Tuning a nanobody against the hydrogenase maturation factor HypA

The nanobody covers a patch of bacterial HypA made mostly of loops, together with a short helix and a few strand residues. The surface mixes hydrophobic side chains with polar and charged ones. All the structures and outcomes here come from computation, and none has been checked at the bench.

The HypA sequence is: MHETALMTNLLAIVERAARDGGGGAVRVVHARIGEFAGVNVEALRFAFEALSPGTAAAGGRLECEIVPLRLRCRSCGADGPSSEFVLACGACGSTDMEIVGGREMEVDYILTDDEPPESGAGR

The starting nanobody is: QVQLVESGGGLVQAGGSLRLSCTASGRTSSIYGMAWFRQAPGKEREFLATVYWSGGRTYYMDSVKGRFTISRDKGKNTVYLQMDSLKPEDTAVYYCTAVYRGGEYEPYWGQGTQVTVSS

In silico complex, binder last:
Amino acid sequence: MHETALMTNLLAIVERAARDGGGGAVRVVHARIGEFAGVNVEALRFAFEALSPGTAAAGGRLECEIVPLRLRCRSCGADGPSSEFVLACGACGSTDMEIVGGREMEVDYILTDDEPPESGAGR
Amino acid sequence: QVQLVESGGGLVQAGGSLRLSCTASGRTSSIYGMAWFRQAPGKEREFLATVYWSGGRTYYMDSVKGRFTISRDKGKNTVYLQMDSLKPEDTAVYYCTAVYRGGEYEPYWGQGTQVTVSS
């Protein structure tokens, strides 16, 4: 499953971040998920519940921030989060658009406790 | 499967009106926005208007602003283009397009509907 493999990778990042921050139990994993990242957020939440036991994130929660699509026109350079331009540049009418935001799939930060979690392997 | 089906084209005299429709199927719960383009013979495809699906905000190119109105019916997964004060230069094949959330940014295109405006 695509989201299961993604969560395995995310949890590996979380494990490393927790070790680098002193090894405390992870209470919150904050992820930024692009609106066009090709990710089903509900499947990702399910994968977190299934795979987080036995990791530093056991007993924690996943918070997902949905990052909206942002485009830049390659023809005239107009950019920014213009909700008026889905398929074309509102300034010049070009359809040659570059995605400059909305494909994120990253851990933004974690929040940890003072107490380390039960021992387990991150996978 | 995503499919977009345009309808409502035809022959109309200058000054007349037509209403185009485009109905989406497949992945309809994730529609991000829909738009209308046209292509006249020997010309490049031209953007006309777009509507964002959730909030209904619209944008129009100057060439059609005031004459064309885009709207949508979320319950029917349908976008409309009301075309008034038609001119012979509006003669073209009209295409609807859609973009869907939860995947790659990739516009999907209908097959087109012919609009012919006679003088």
């Amino acid at each position: 499953m695509h989201e299961t493999a993604l969560m395995t990778n995310l949890l590996a990042i979380v494990e490393r971040a927790a070790r680098d921050g002193g090894g405390g139990a992870v209470r919150v994993v904050h992820a930024r998920i692009g609106e066009f990242a090709g990710v089903n957020v509900e499947a990702l939440r399910f994968a977190f519940e299934a795979l987080s036991p036995g990791t530093a994130a056991a007993g924690g929660r996943l918070e997902c921030e949905i990052v909206p699509l942002r485009l830049r026109c390659r023809s005239c350079g107009a950019d920014g989060p213009s909700s008026e331009f889905v398929l074309a540049c509102g300034a010049c009418g070009s359809t040659d658009m570059e995605i400059v935001g909305g494909r994120e799939m990253e851990v933004d930060y974690i929040l940890t406790d003072d107490e380390p979690p039960e021992s387990g392997a991150g996978r | 499967q995503v499919q977009l089906v345009e309808s409502g084209g035809g022959l109309v005299q200058a000054g007349g009106s037509l209403r185009l429709s485009c109905t989406a199927s497949g992945r309809t719960s994730s529609i991000y926005g829909m738009a209308w383009f046209r292509q006249a013979p020997g010309k490049e495809r031209e953007f006309l208007a777009t509507v964002y699906w959730s909030g209904g905000r619209t944008y129009y190119m100057d060439s059609v602003k005031g004459r064309f109105t885009i709207s949508r019916d979320k319950g029917k997964n349908t976008v409309y283009l009301q075309m008034d004060s038609l001119k012979p230069e509006d003669t073209a094949v009209y295409y609807c397009t859609a973009v869907y959330r939860g995947g790659e940014y990739e516009p999907y295109w209908g097959q087109g509907t012919q609009v012919t405006v006679s003088s």

Residues are numbered sequentially along each chain, not by an antibody scheme. At the start, the nanobody's Y32, V99 and Y105 gather around HypA's F36, while its A35, F37, V99 and P107 surround HypA's L87. Each variant is made from, and compared with, the best design so far, called the template.

The first variant combines T97I, R101Q and P107I in CDR3, and the result is a large predicted loss. In the template, P107 rests against target L87, T97 grazes the same leucine, and R101 forms a salt bridge with target E35. The variant cannot be placed reliably on HypA, so its contacts are unknown. The isoleucines may crowd L87, or losing proline may loosen the loop, but the three mutations cannot be judged separately.

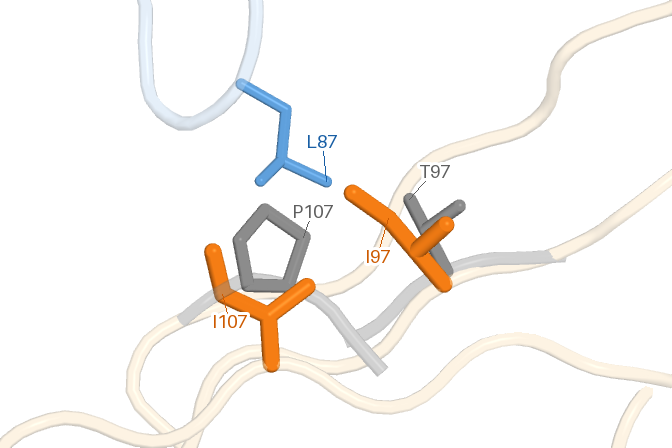
P107I and T97I near target L87, with the variant laid onto the earlier design's pose, old side chains in gray, new ones in orange and target residues in blue. The close-ups each come from a single predicted structure, whose polar contacts are dashed; a bond that most other predictions lack is treated as absent in the text.

With G33A, Y52H and R101A together, computed binding goes up. In CDR1, the new methyl group of A33 turns a marginal contact with target V86 into real packing. In CDR2, Y52 lies against target S83, whereas H52 meets S82 and V86 and hydrogen bonds to the S82 backbone. In CDR3, A101 gives up the salt bridge and sits against target F36. Elsewhere, binder T97 closes on target L87, and some contacts go, including the backbone bond from binder G102 to target E35. A closer hydrophobic fit may outweigh the lost charge pair, though no single mutation can take the credit. All three are carried into the new template.

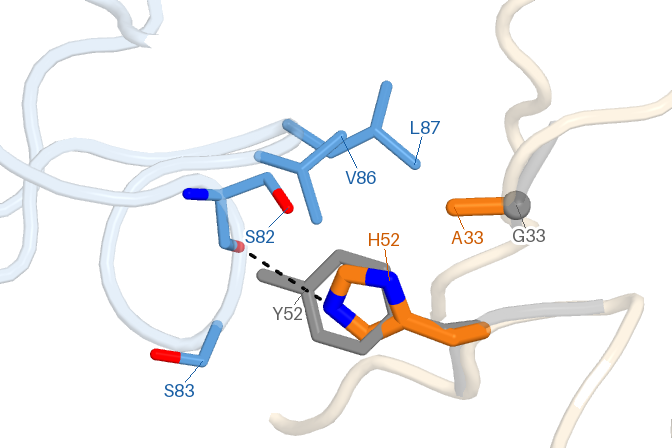
Y52H and G33A beside target S82, S83, V86 and L87, with the old binder laid onto the new pose.

A33R comes out far behind in the prediction. The arginine trades alanine's packing against target V86 for a hydrogen bond to that residue's backbone. Binder F47 and T50 pick up contact with V86, but Y32 stops packing against both S82 and V86. The likely reading is that a long, charged side chain does not fit here without disturbing its neighbor.

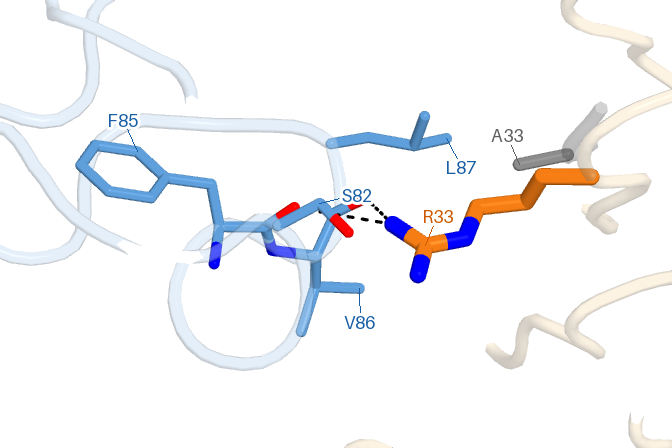
A33R with target S82, F85, V86 and L87.

T50Y, in CDR2, gives a predicted loss. Threonine only brushes target V86, while tyrosine lies against it and hydrogen bonds to the backbone of S83. In exchange, binder H52 loses its hydrogen bond and packing at target S82, and Y32 loses packing there too. The larger ring seems to make its own contacts at the expense of more useful ones.

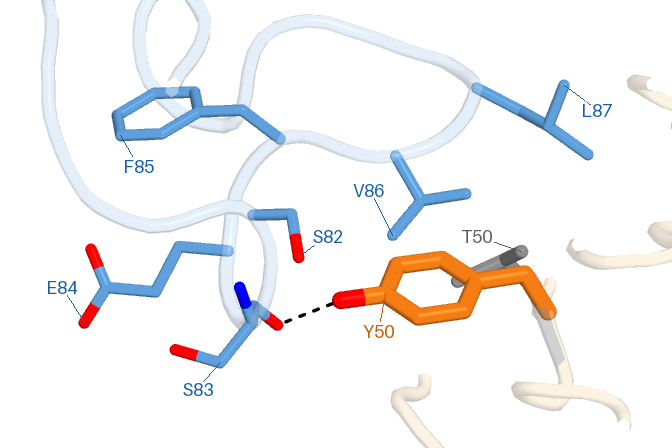
T50Y and the target stretch from S82 to L87.

Computed binding goes down sharply with Y32N. In the template, this CDR1 tyrosine hydrogen bonds to target E35 and S82 and nestles among those residues, F36, L69 and V86. With asparagine, no dependable bound arrangement emerges. A short amide presumably cannot replace a ring that covers hydrophobic surface while also reaching polar partners.

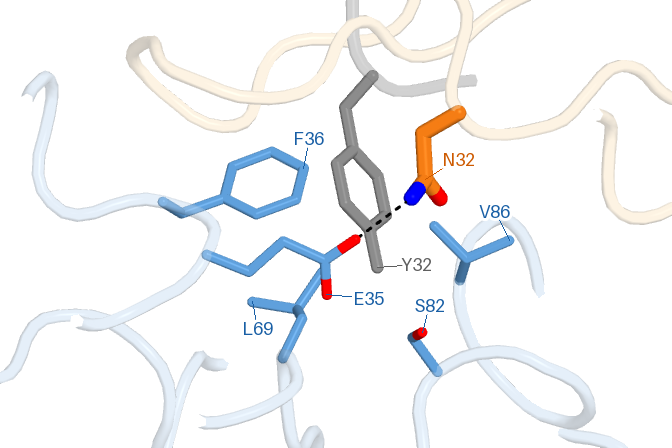
Y32N among target E35, F36, L69, S82 and V86.

The next variant carries Y32S, R57N and Y100K, and it shows a large predicted loss. It has no trustworthy placement on the target. In the template, R57 only skims target S83 and Y100 only skims F36, so the removal of the well-connected Y32 is the main suspect. That agrees with Y32N, although the other two mutations may contribute.

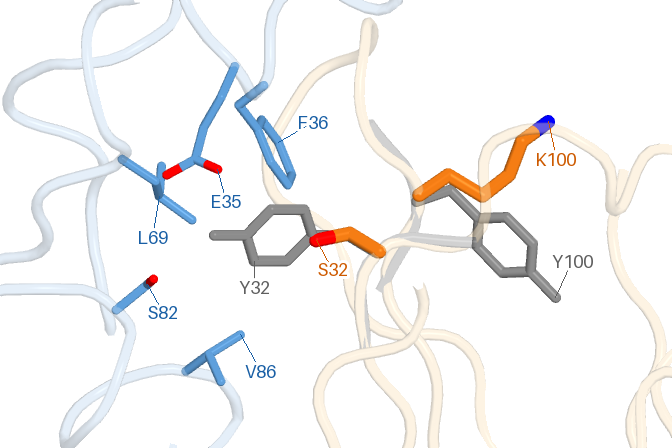
Y32S and Y100K, with the variant laid onto the earlier design's pose, beside target E35, F36, L69, S82 and V86.

G102H, in CDR3, falls behind the template in the prediction. The glycine backbone hydrogen bonds to the backbone of target F36, whereas histidine lacks that bond and makes only a glancing contact with G38. Having no side chain, glycine can approach closely and adopt backbone angles that other residues find costly, and either property could matter here.

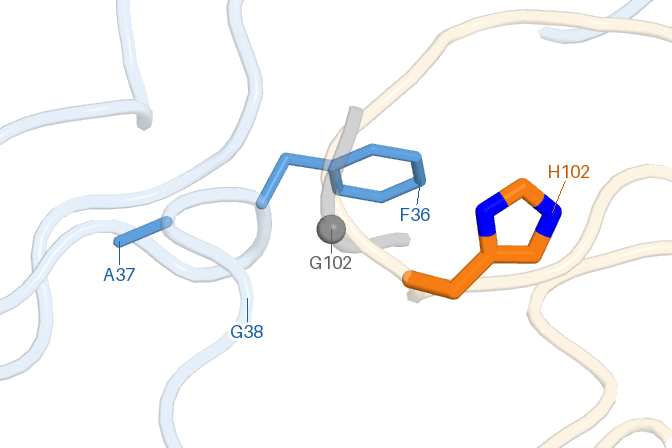
G102H next to target F36, A37 and G38.

Y100I lowers computed binding. Both side chains are at the very edge of contact with target F36, so the local contacts do not explain the result. The differences lie elsewhere: binder H52 loses its hold on target S82 and V86, while binder F37 gains contact with L87. Perhaps Y100 supports the shape of CDR3, and through it the way the whole nanobody sits.

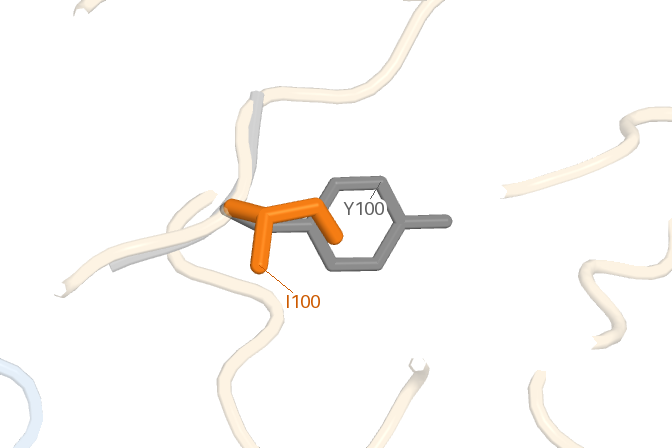
Y100I, with no target residue close enough to be drawn.

R57K leaves predicted binding about where it is. This CDR2 arginine makes only a faint contact with target S83, and lysine makes no lasting contact at all. Swapping one long, positive side chain for another at the rim apparently matters little, and the template keeps R57.

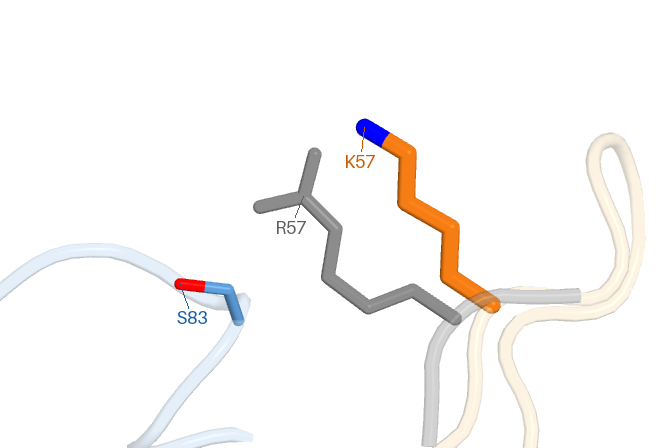
R57K near target S83.

V99L, in CDR3, brings a predicted gain. Valine and leucine both lie against target F36 and L87, so the partners stay the same. Leucine is one carbon larger and branches farther from the backbone, which probably lets it fill the space between those hydrophobic side chains better. The gain comes even though binder H52 loses its packing against target V86. L99 becomes part of the template.

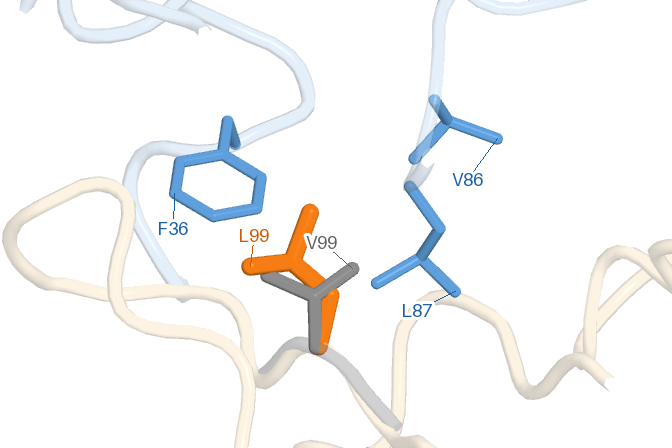
V99L with target F36, V86 and L87.

When A35S, Y100K and E104A are made together, computed binding goes down. Binder A35 sits against target L87, but the more polar serine hardly reaches it. E104A removes a salt bridge to target R103, and position 100 stays marginal to F36. Binder G103 gains a backbone hydrogen bond to target R103, while binder A33 and W109 lose their packing against V86 and T95, respectively. The missing charge pair and the polar group beside L87 are both plausible costs, but neither is isolated.

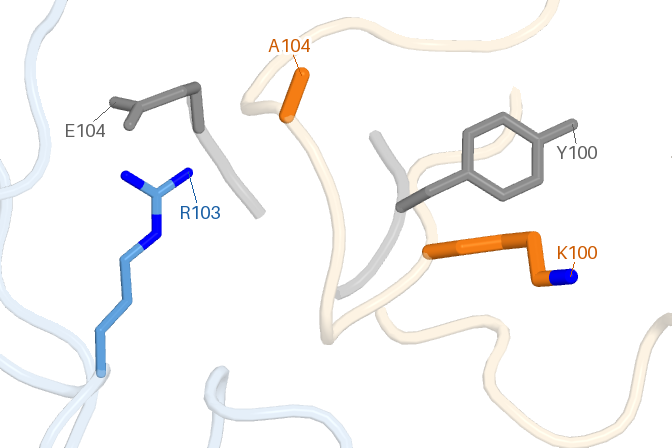
E104A and Y100K with target R103.

The combination of L99V, Y100F and E104D ends up far behind in the prediction. V99 still meets target F36 and L87, but it undoes the previous gain. F100, like tyrosine, scarcely meets F36. D104 keeps the negative charge yet loses the salt bridge to target R103, which suggests that glutamate's extra length is needed. Binder W109 also comes away from target T95. The return to valine probably explains part of the loss, and the rest cannot be assigned.

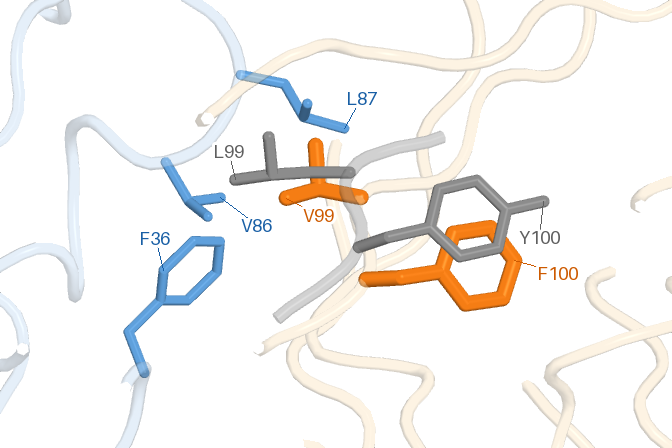
L99V and Y100F with target F36, V86 and L87.

Y32N, now made on the template containing L99, produces a predicted loss. This time a bound arrangement can be read: asparagine keeps a hydrogen bond to target E35 and contact with F36, but no longer engages L69, S82 or V86. L99 may help hold the complex in place, but on either template asparagine appears too small to do the tyrosine's job.

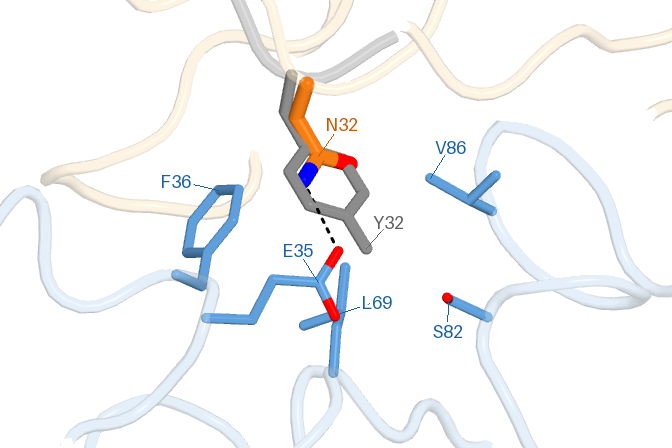
Y32N shown against target E35, F36, L69, S82 and V86.

Combining Y32S, T50F and Y100I sends computed binding steeply down. The variant's position on HypA is too uncertain to give contacts. It removes the ring that spans target F36, L69 and V86, adds an aromatic residue where T50Y fares poorly, and repeats the unfavorable Y100I. All three could contribute.

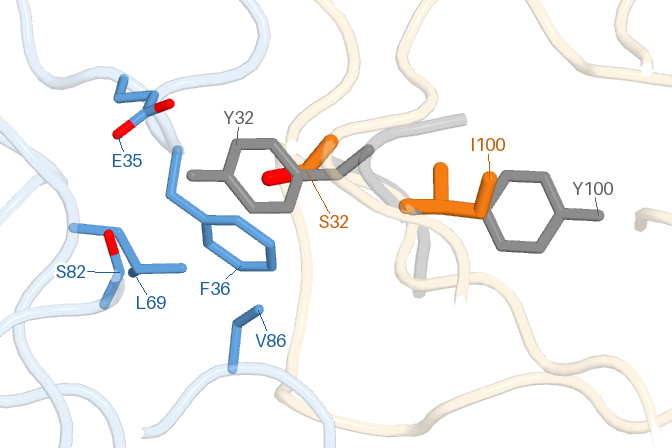
Y32S and Y100I near target E35, F36, L69, S82 and V86, with the variant laid onto the earlier design's pose.

For L99K, Y100L and G103P, the prediction is a large loss. K99 still lies against target F36 and L87 and also reaches V86, but it brings a charge into a hydrophobic site. L100 remains peripheral to F36. P103 makes a backbone hydrogen bond to target R103, which the glycine only grazes. Meanwhile, binder G102 loses its backbone bond to F36, E104 its salt bridge, and A33 its packing against V86. Burying lysine and stiffening the loop with proline are both reasonable suspects.

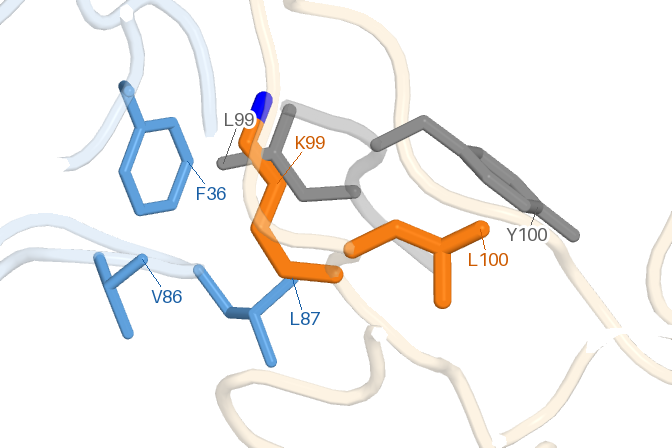
L99K and Y100L with target F36, V86 and L87.

Y59R, in CDR2, comes out far ahead in the prediction. In the template, the tyrosine makes only light contact with target S83 and E84. Arginine lies along E84 and hydrogen bonds to the backbone of S83, V86 and A88. Its guanidinium group can donate hydrogen bonds in several directions, which probably suits the carbonyls at the end of the short helix and in the following loop. The mutation is kept.

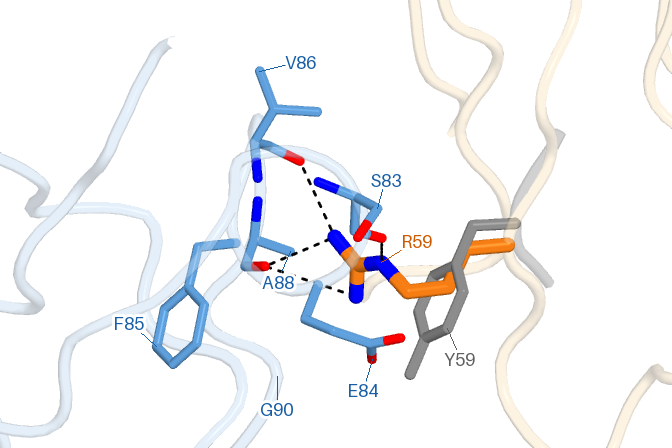
Y59R with target S83, E84, F85, V86, A88 and G90.

The best design overall carries G33A, Y52H, Y59R, V99L and R101A, and its predicted binding is far better than that of the starting nanobody, with a confidently modelled interface.

Its sequence is: QVQLVESGGGLVQAGGSLRLSCTASGRTSSIYAMAWFRQAPGKEREFLATVHWSGGRTRYMDSVKGRFTISRDKGKNTVYLQMDSLKPEDTAVYYCTALYAGGEYEPYWGQGTQVTVSS

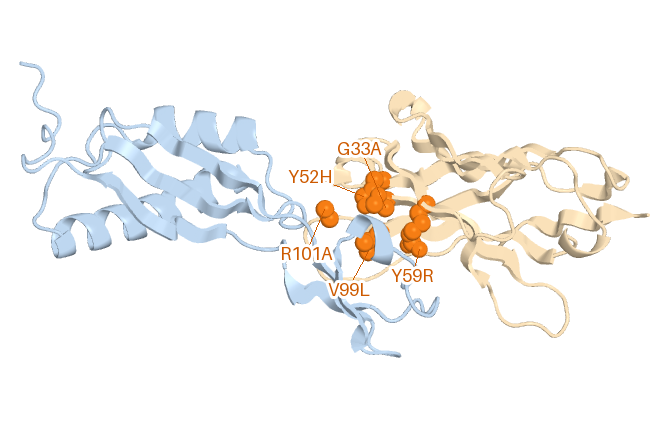
The whole final complex, with the target in pale blue, the binder in pale orange and the side chains that differ from the start as orange spheres.

Taken together, the predictions favor a binder that covers HypA's F36, V86 and L87 with closely fitting side chains and hydrogen bonds to the backbone around them. On the nanobody, the clearest preferences are tyrosine at 32 to span hydrophobic and polar partners, leucine at 99 against F36 and L87, arginine at 59 for the backbone of S83, V86 and A88, and glycine at 102 for the backbone of F36. Position 33 does best with a small residue such as alanine. Histidine at 52, alanine at 35 and 101, and glutamate at 104 facing target R103 also belong to the favored interface, although the evidence for them comes from combined mutations.

The predictions argue against shrinking Y32, putting bulky residues at 33, 50 or 102, and replacing Y100 merely because it makes little contact. Less directly, they discourage a charge at 99 and proline at 103. A new hydrogen bond is not enough on this surface: the variants that gain one while disturbing Y32, or the bond from G102 to target F36, come out behind in the prediction.